User: The target is a Roadblock/LAMTOR2 domain-containing protein from Chlorobiales.

Target sequence: MATSNPVLSEKLKEFFTNLRKEVPDIMGLALVSSDGRIIEHDWRAQDMEPDKVGAIASTLLGFGKKTIEILSTGKFLQVLLQSTDATIGVYSAGPRLVLIVSMKQSGNVGILNLQSRKKAAEISVLFQNEEV

Starting nanobody, numbered sequentially along the chain: QVQLVETGGGLVQAGGSLRLSCVASGGSAIIESVGWFRQAPGKERDFVAGIDFREGVTYYQDSVKGRFTISRDNAKNTVYLQMNSLKPEDTAVYYCKAVYYPNRYSTDTTSVWGRGTLVTVSS

Co-folded model of the target and the binder:
């Protein structure tokens, strides 16, 4: 079970809908636990299993945080990966939650980061005392 | 070692207002977020409102939206919960919880609860 609180599950779906409205070039969204388990998603990537997306999101966040720690360059904000077709953002949504967002390469990276960090912060505050 | 102290609780008539304060102390700690929670007798502790310091985001439980406002005073390391149009069902012990980095080199957060302040709303 992704969450035991049905009100919170409904709120997560609202968060995804609102994020897509603010960042229309988004191709996929997922909220995952730090152990790689999917909490909620609307990922539409062909042939990719949501479980694989969850695992990679958790791994990327861990490496990003560790990299910033080792280089001593401040607080972690996000991981960004870019390919010819997509920009992938990975954001901390709390101590045990990760938001991963896929956007068309032509999309606005600044808007993606701004809106995704805001949404991850909202999720973080809402889940501050919840089990995942 | 962050410590949180809630103040501002008390007895108020339905329709009235209270302002709760959550004062944080603790040296070099960097607070990431503060949440207000409440626990009515026989109930679990429920989220009420929260504020994220890095993005400036606030979020409210639906039952208090429009009636409660969370805010902060950076200079005083204090987070407020302004509670207006209070109802008897708002009666609870209110707790603040901080999520924070122990120091500027920390990459992970920890959390701490305050001891709570009682709010009683009489009809």
């Amino acid at each position: 079970m992704a969450t035991s609180n049905p009100v919170l599950s409904e709120k997560l779906k609202e968060f995804f809908t609102n994020l897509r409205k603010e960042v229309p070039d988004i191709m996929g969204l997922a909220l995952v636990s730090s152990d790689g388990r999917i909490i909620e998603h609307d990922w539409r990537a062909q042939d990719m299993e949501p479980d694989k997306v969850g695992a990679i999101a958790s791994t990327l966040l861990g490496f990003g945080k560790k990299t910033i720690e080792i280089l001593s360059t401040g607080k972690f904000l996000q991981v960004l990966l870019q390919s010819t077709d997509a920009t992938i953002g990975v954001y901390s949504a709390g101590p045990r939650l990760v938001l991963i967002v896929s956007m068309k390469q032509s999309g606005n990276v600044g808007i993606l980061n701004l809106q995704s960090r805001k949404k991850a912060a909202e999720i973080s505050v809402l889940f501050q005392n919840e089990e995942v | 070692q962050v410590q949180l102290v809630e103040t501002g609780g008390g007895l108020v008539q339905a329709g009235g207002s209270l302002r709760l304060s959550c004062v944080a102390s603790g040296g070099s700690a960097i607070i990431e977020s503060v949440g207000w929670f409440r626990q009515a007798p026989g109930k679990e502790r429920d989220f009420v409102a929260g504020i994220d310091f890095r993005e400036g985001v606030t979020y409210y439980q639906d039952s208090v939206k429009g009636r409660f406002t969370i805010s902060r005073d950076n200079a005083k390391n204090t987070v407020y919960l302004q509670m207006n149009s209070l109802k008897p069902e708002d009666t609870a012990v209110y707790y603040c919880k901080a999520v924070y980095y122990p120091n500027r080199y920390s990459t992970d957060t920890t959390s701490v609860w305050g001891r709570g302040t009682l709010v009683t709303v009489s009809s």

Model: All structures and binding outcomes here are computational estimates, and none has been measured.

User: Does the nanobody bind the target better with G35L?

Model: No, it is predicted to bind far worse. G35, in CDR1, only grazes the target's Q128, and with leucine there is no reliable pose. The added bulk may not fit this parent.

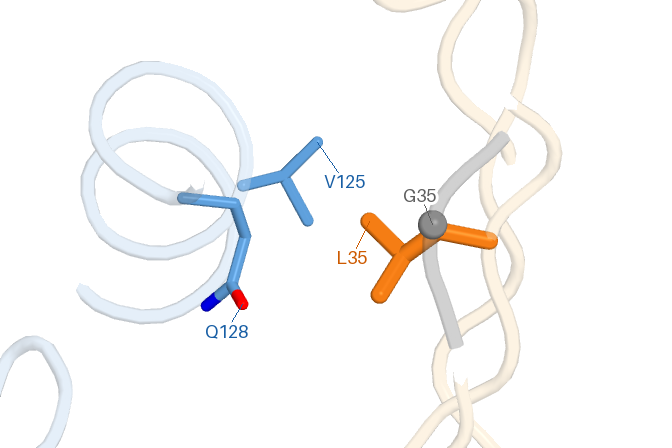
G35L near the target's V125 and Q128, with the old side chain gray, the new one orange and target residues blue. These views use one predicted model apiece and draw its polar contacts as dashes; the description keeps to bonds found in a majority of the models.

User: Is the interaction likely to be reinforced by E55Y?

Model: No, it is predicted to be undermined. E55, in CDR2, lies against the target's R117 and A121 and forms a salt bridge with R117. Tyrosine lacks that charge, which may be why the binder finds no dependable placement.

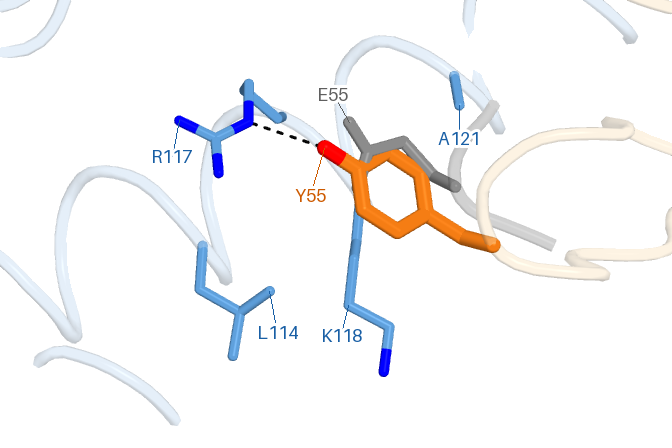
E55Y with the target's L114, R117, K118 and A121.

User: Would I30E help or hurt?

Model: It is predicted to help, so this variant becomes the parent. In CDR1, isoleucine hardly reaches the target's K75, while glutamate forms a salt bridge with it. That pairing may contribute to the gain.

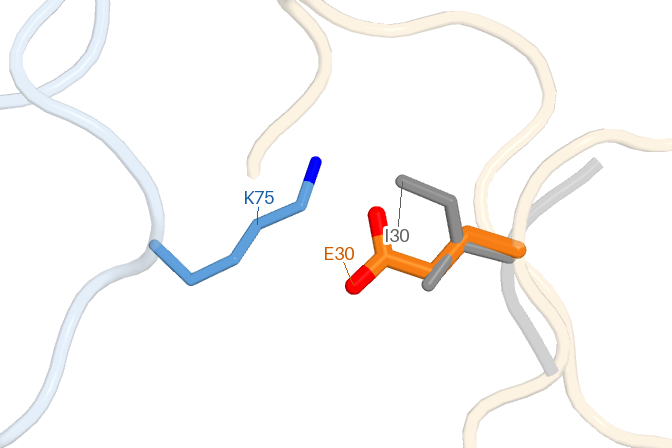
I30E beside the target's K75.

User: Should the E55D variant bind worse than the parent?

Model: Yes, far worse in the prediction, with no trustworthy pose. Aspartate keeps the charge but is a carbon shorter, so pairing with the target's R117 and resting on A121 probably needs glutamate's reach too.

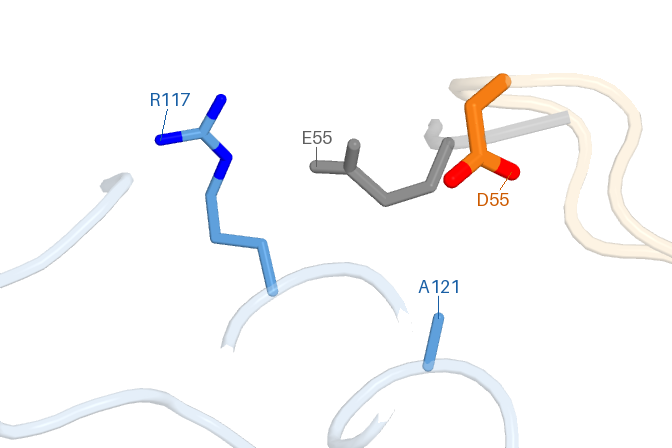
E55D laid onto the parent's pose, with the target's R117 and A121.

User: Say whether Y101M hurts or helps binding.

Model: It hurts predicted binding. Y101, in CDR3, rests against the target's K75, whereas methionine holds no consistent contact. The binder's F47 also loses the target's L126, and its D108 loses a salt bridge to the target's K65. The flat ring may steady the loop against the lysine.

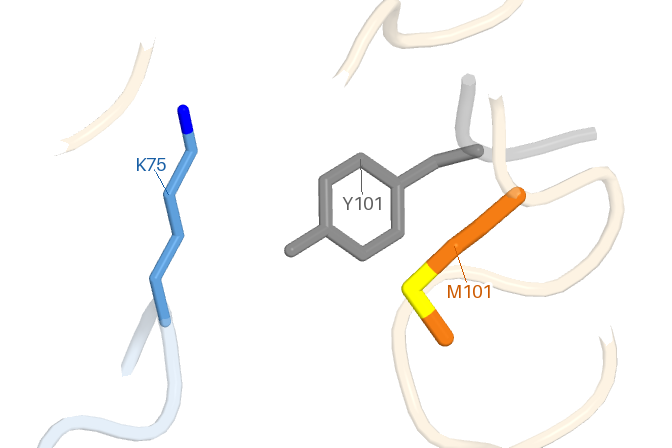
Y101M beside the target's K75.

User: Does the next step, V57Y, give better binding?

Model: No, predicted binding is far worse. V57, in CDR2, sits against the target's helix at A121 and E122. Tyrosine yields no reliable pose, perhaps because its ring is too large there.

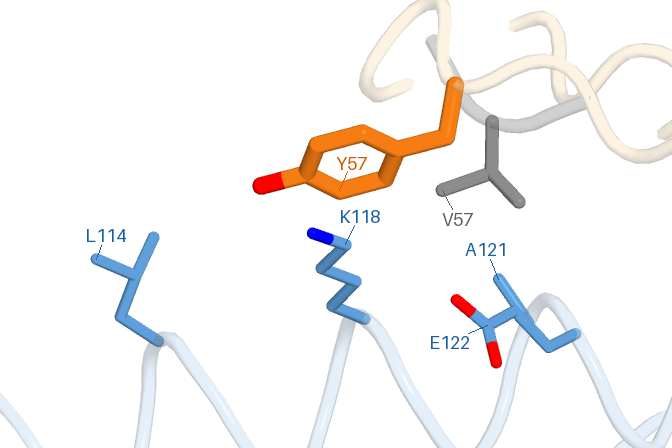
V57Y with the target's L114, K118, A121 and E122.

User: Is D52T likely to strengthen the interaction?

Model: No, it is expected to weaken it greatly. D52, in CDR2, touches the target's A121, and with threonine the binder has no convincing placement. That one contact doesn't explain so large a loss.

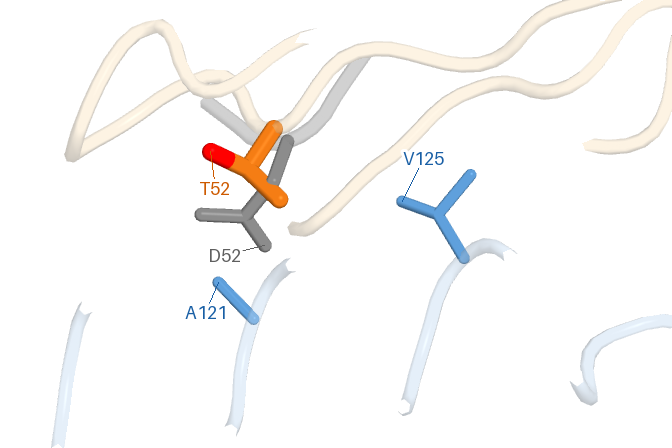
D52T near the target's A121 and V125.

User: Would Y59V help or hurt?

Model: It helps in the prediction and is carried forward. In CDR2, tyrosine contacts the target's F15, E122 and L126. Valine gives up F15, keeps the other two and adds V125, while the binder's T107 gains the target's I68. A compact hydrophobic side chain seems to sit better on this helix.

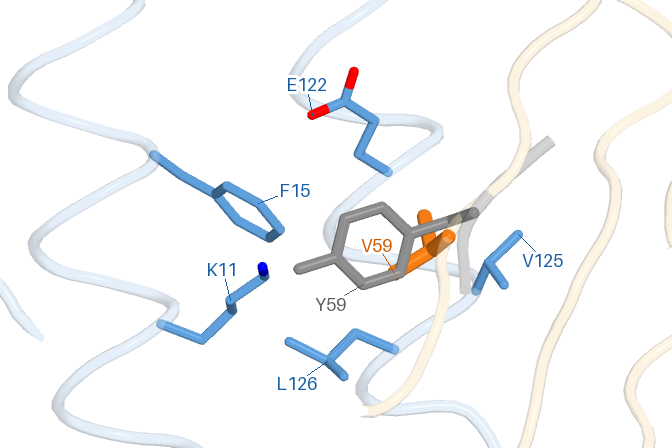
Y59V with the target's K11, F15, E122, V125 and L126.

User: Should D52E bind worse than this new parent?

Model: No, it is predicted to bind about the same, so the parent stays. Glutamate keeps the charge and the contact with the target's A121, and also reaches V125 without evident benefit.

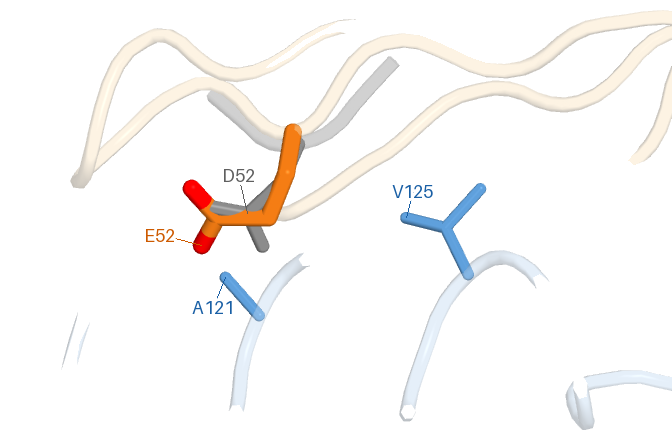
D52E near the target's A121 and V125.

User: Say whether K97S hurts or helps.

Model: It is predicted to hurt. K97, in CDR3, lies along the target's Q128 and hydrogen-bonds to its backbone. Serine still bonds to Q128 but loses the packing, and the binder's V59 loses the target's L126. A long, positive side chain appears to offer more than one hydrogen bond.

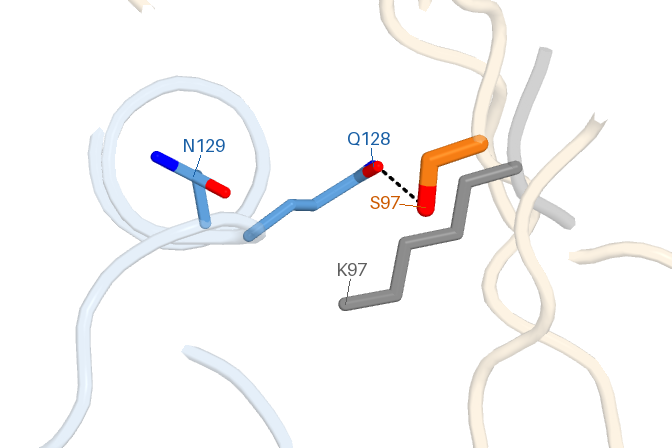
K97S with the target's Q128 and N129.

User: Is binding better with D52L?

Model: No, it is computed to be far worse. Aspartate rests on the target's A121, but leucine gives no dependable pose. Since glutamate is tolerated, length alone is an unlikely cause.

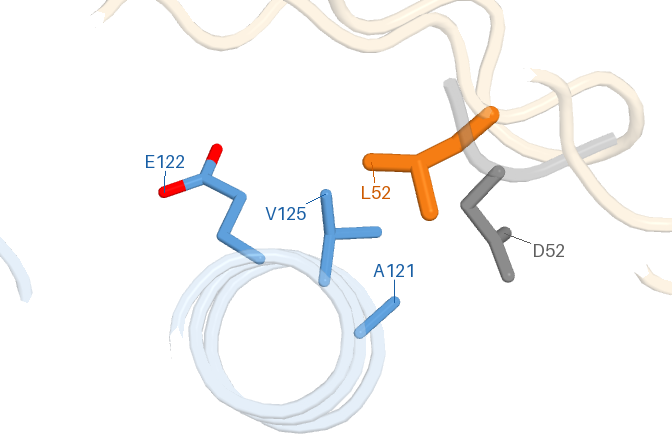
D52L with the target's A121, E122 and V125.

User: Is E30W likely to reinforce the interaction?

Model: No, the prediction leaves it about as it is, and E30 stays. Tryptophan drops the salt bridge to the target's K75 and makes no lasting contact, and the binder's T107 loses the target's I68. The bridge therefore seems dispensable, and may not be the whole reason for glutamate's earlier gain.

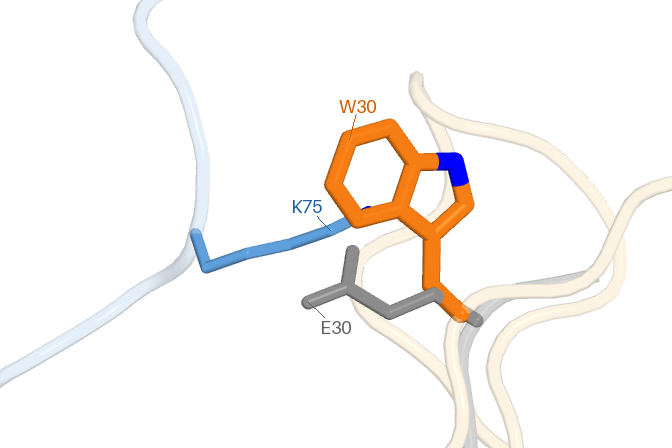
E30W beside the target's K75.

User: Would G35L help or hurt on the current parent?

Model: Neither, by the prediction, so it isn't kept. Where glycine only brushes the target's Q128, leucine now nestles against V125 and Q128. Its earlier large penalty is gone, suggesting that the effect depends on background, though I30E and Y59V aren't separated here.

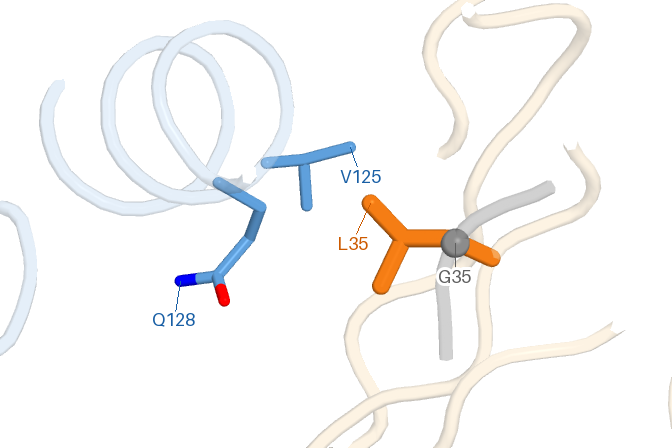
G35L with the target's V125 and Q128.

User: Should G35S bind worse than the parent?

Model: No, it is predicted to bind better, and it becomes the parent. Serine turns glycine's glancing contact into a hydrogen bond with the target's Q128. The binder's K97 gains hydrogen bonds to the target's Q128 and N129, and its R54 gains one to the target's F76 backbone, though its V99 leaves Q128. A small hydroxyl plausibly suits this polar loop.

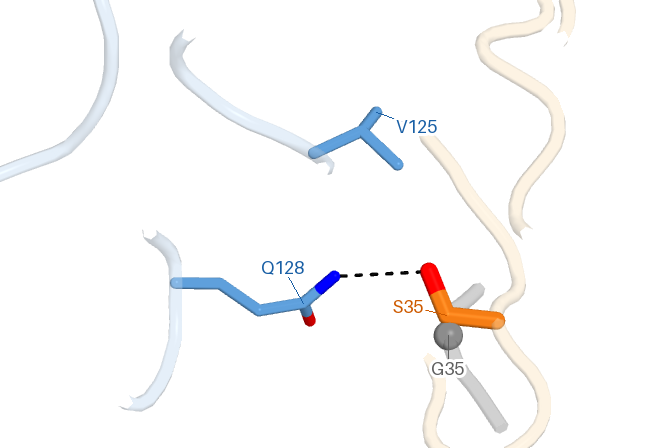
G35S with the target's V125 and Q128.

User: Say whether D52V hurts or helps.

Model: Neither, in the prediction, and D52 stays. Valine touches the target's A121 as aspartate does. The binder's R54 trades its bond to the target's F76 for packing on L77, its N103 backbone bonds to the target's K75, and its W113 loses the target's N129. Charge is apparently optional in this parent. The contacts don't explain why threonine and leucine fare so much worse in earlier parents.

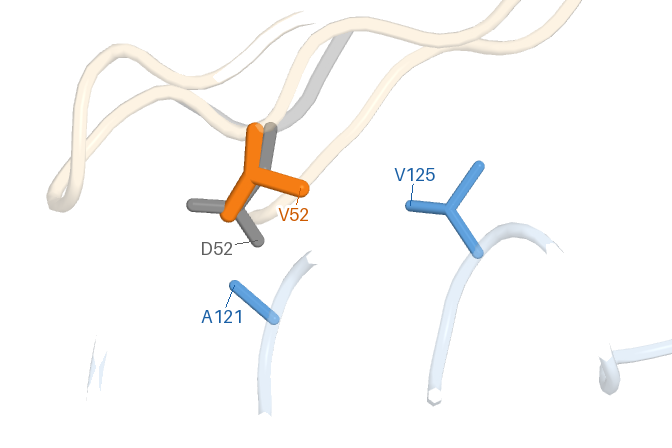
D52V near the target's A121 and V125.

User: Does K97R give better binding?

Model: No, predicted binding is about the same, so lysine remains. Arginine replaces lysine's hydrogen bonds to the target's Q128 and N129 with one to the Q128 backbone, and still lies along Q128. Either long, basic side chain seems to serve.

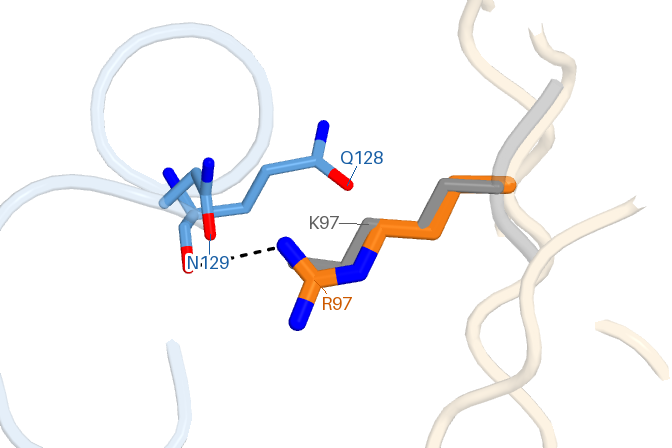
K97R with the target's Q128 and N129.

User: Is V57I likely to reinforce the interaction?

Model: No, it is expected to leave it much as it is, and V57 stays. Both side chains touch the target's K118, A121 and E122, so the extra carbon seems to fit without adding anything.

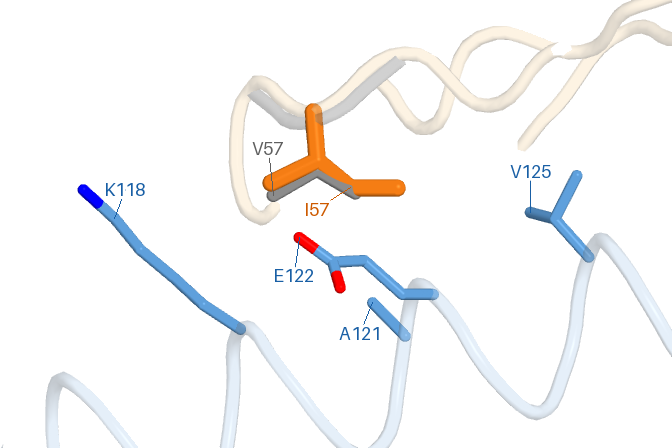
V57I with the target's K118, A121, E122 and V125.

User: Which design is best overall, and what does this target want?

Model: The best combines I30E+Y59V+G35S. It is predicted to bind far better than the start, with a confidently modelled interface.

Its sequence is: QVQLVETGGGLVQAGGSLRLSCVASGGSAEIESVSWFRQAPGKERDFVAGIDFREGVTVYQDSVKGRFTISRDNAKNTVYLQMNSLKPEDTAVYYCKAVYYPNRYSTDTTSVWGRGTLVTVSS

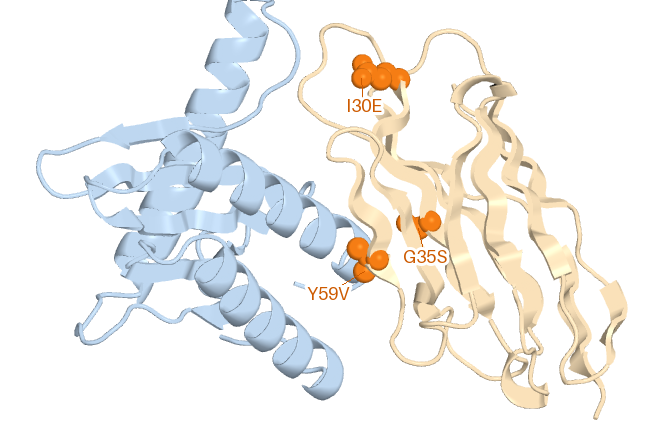
The final complex, with the target pale blue, the binder pale orange and the side chains that differ from the start as orange spheres.

Along the target's helix from R117 to L126, the predictions favor glutamate at binder position 55 to pair with R117, valine or isoleucine at 57, and valine at 59, which shares V125 and L126 with the binder's F47. Aspartate is a safe choice at 52, with glutamate and valine each tolerated in the parent tried.

At the target's Q128 and N129, they favor a small hydrogen-bonding serine at 35 and a long, basic residue at 97, alongside the binder's F37 and W113. Near the target's K75, they favor tyrosine at 101, with backbone hydrogen bonds from the binder's R104 and S106. Glutamate beats isoleucine at 30, although its salt bridge is not a steady feature of the final model. The binder's D62 and D108 pair with the target's K11 and K65, but no step tests them.

The predictions disfavor tyrosine at 55 or 57, aspartate at 55, threonine or leucine at 52, serine at 97 and methionine at 101. Leucine at 35 is neutral at best.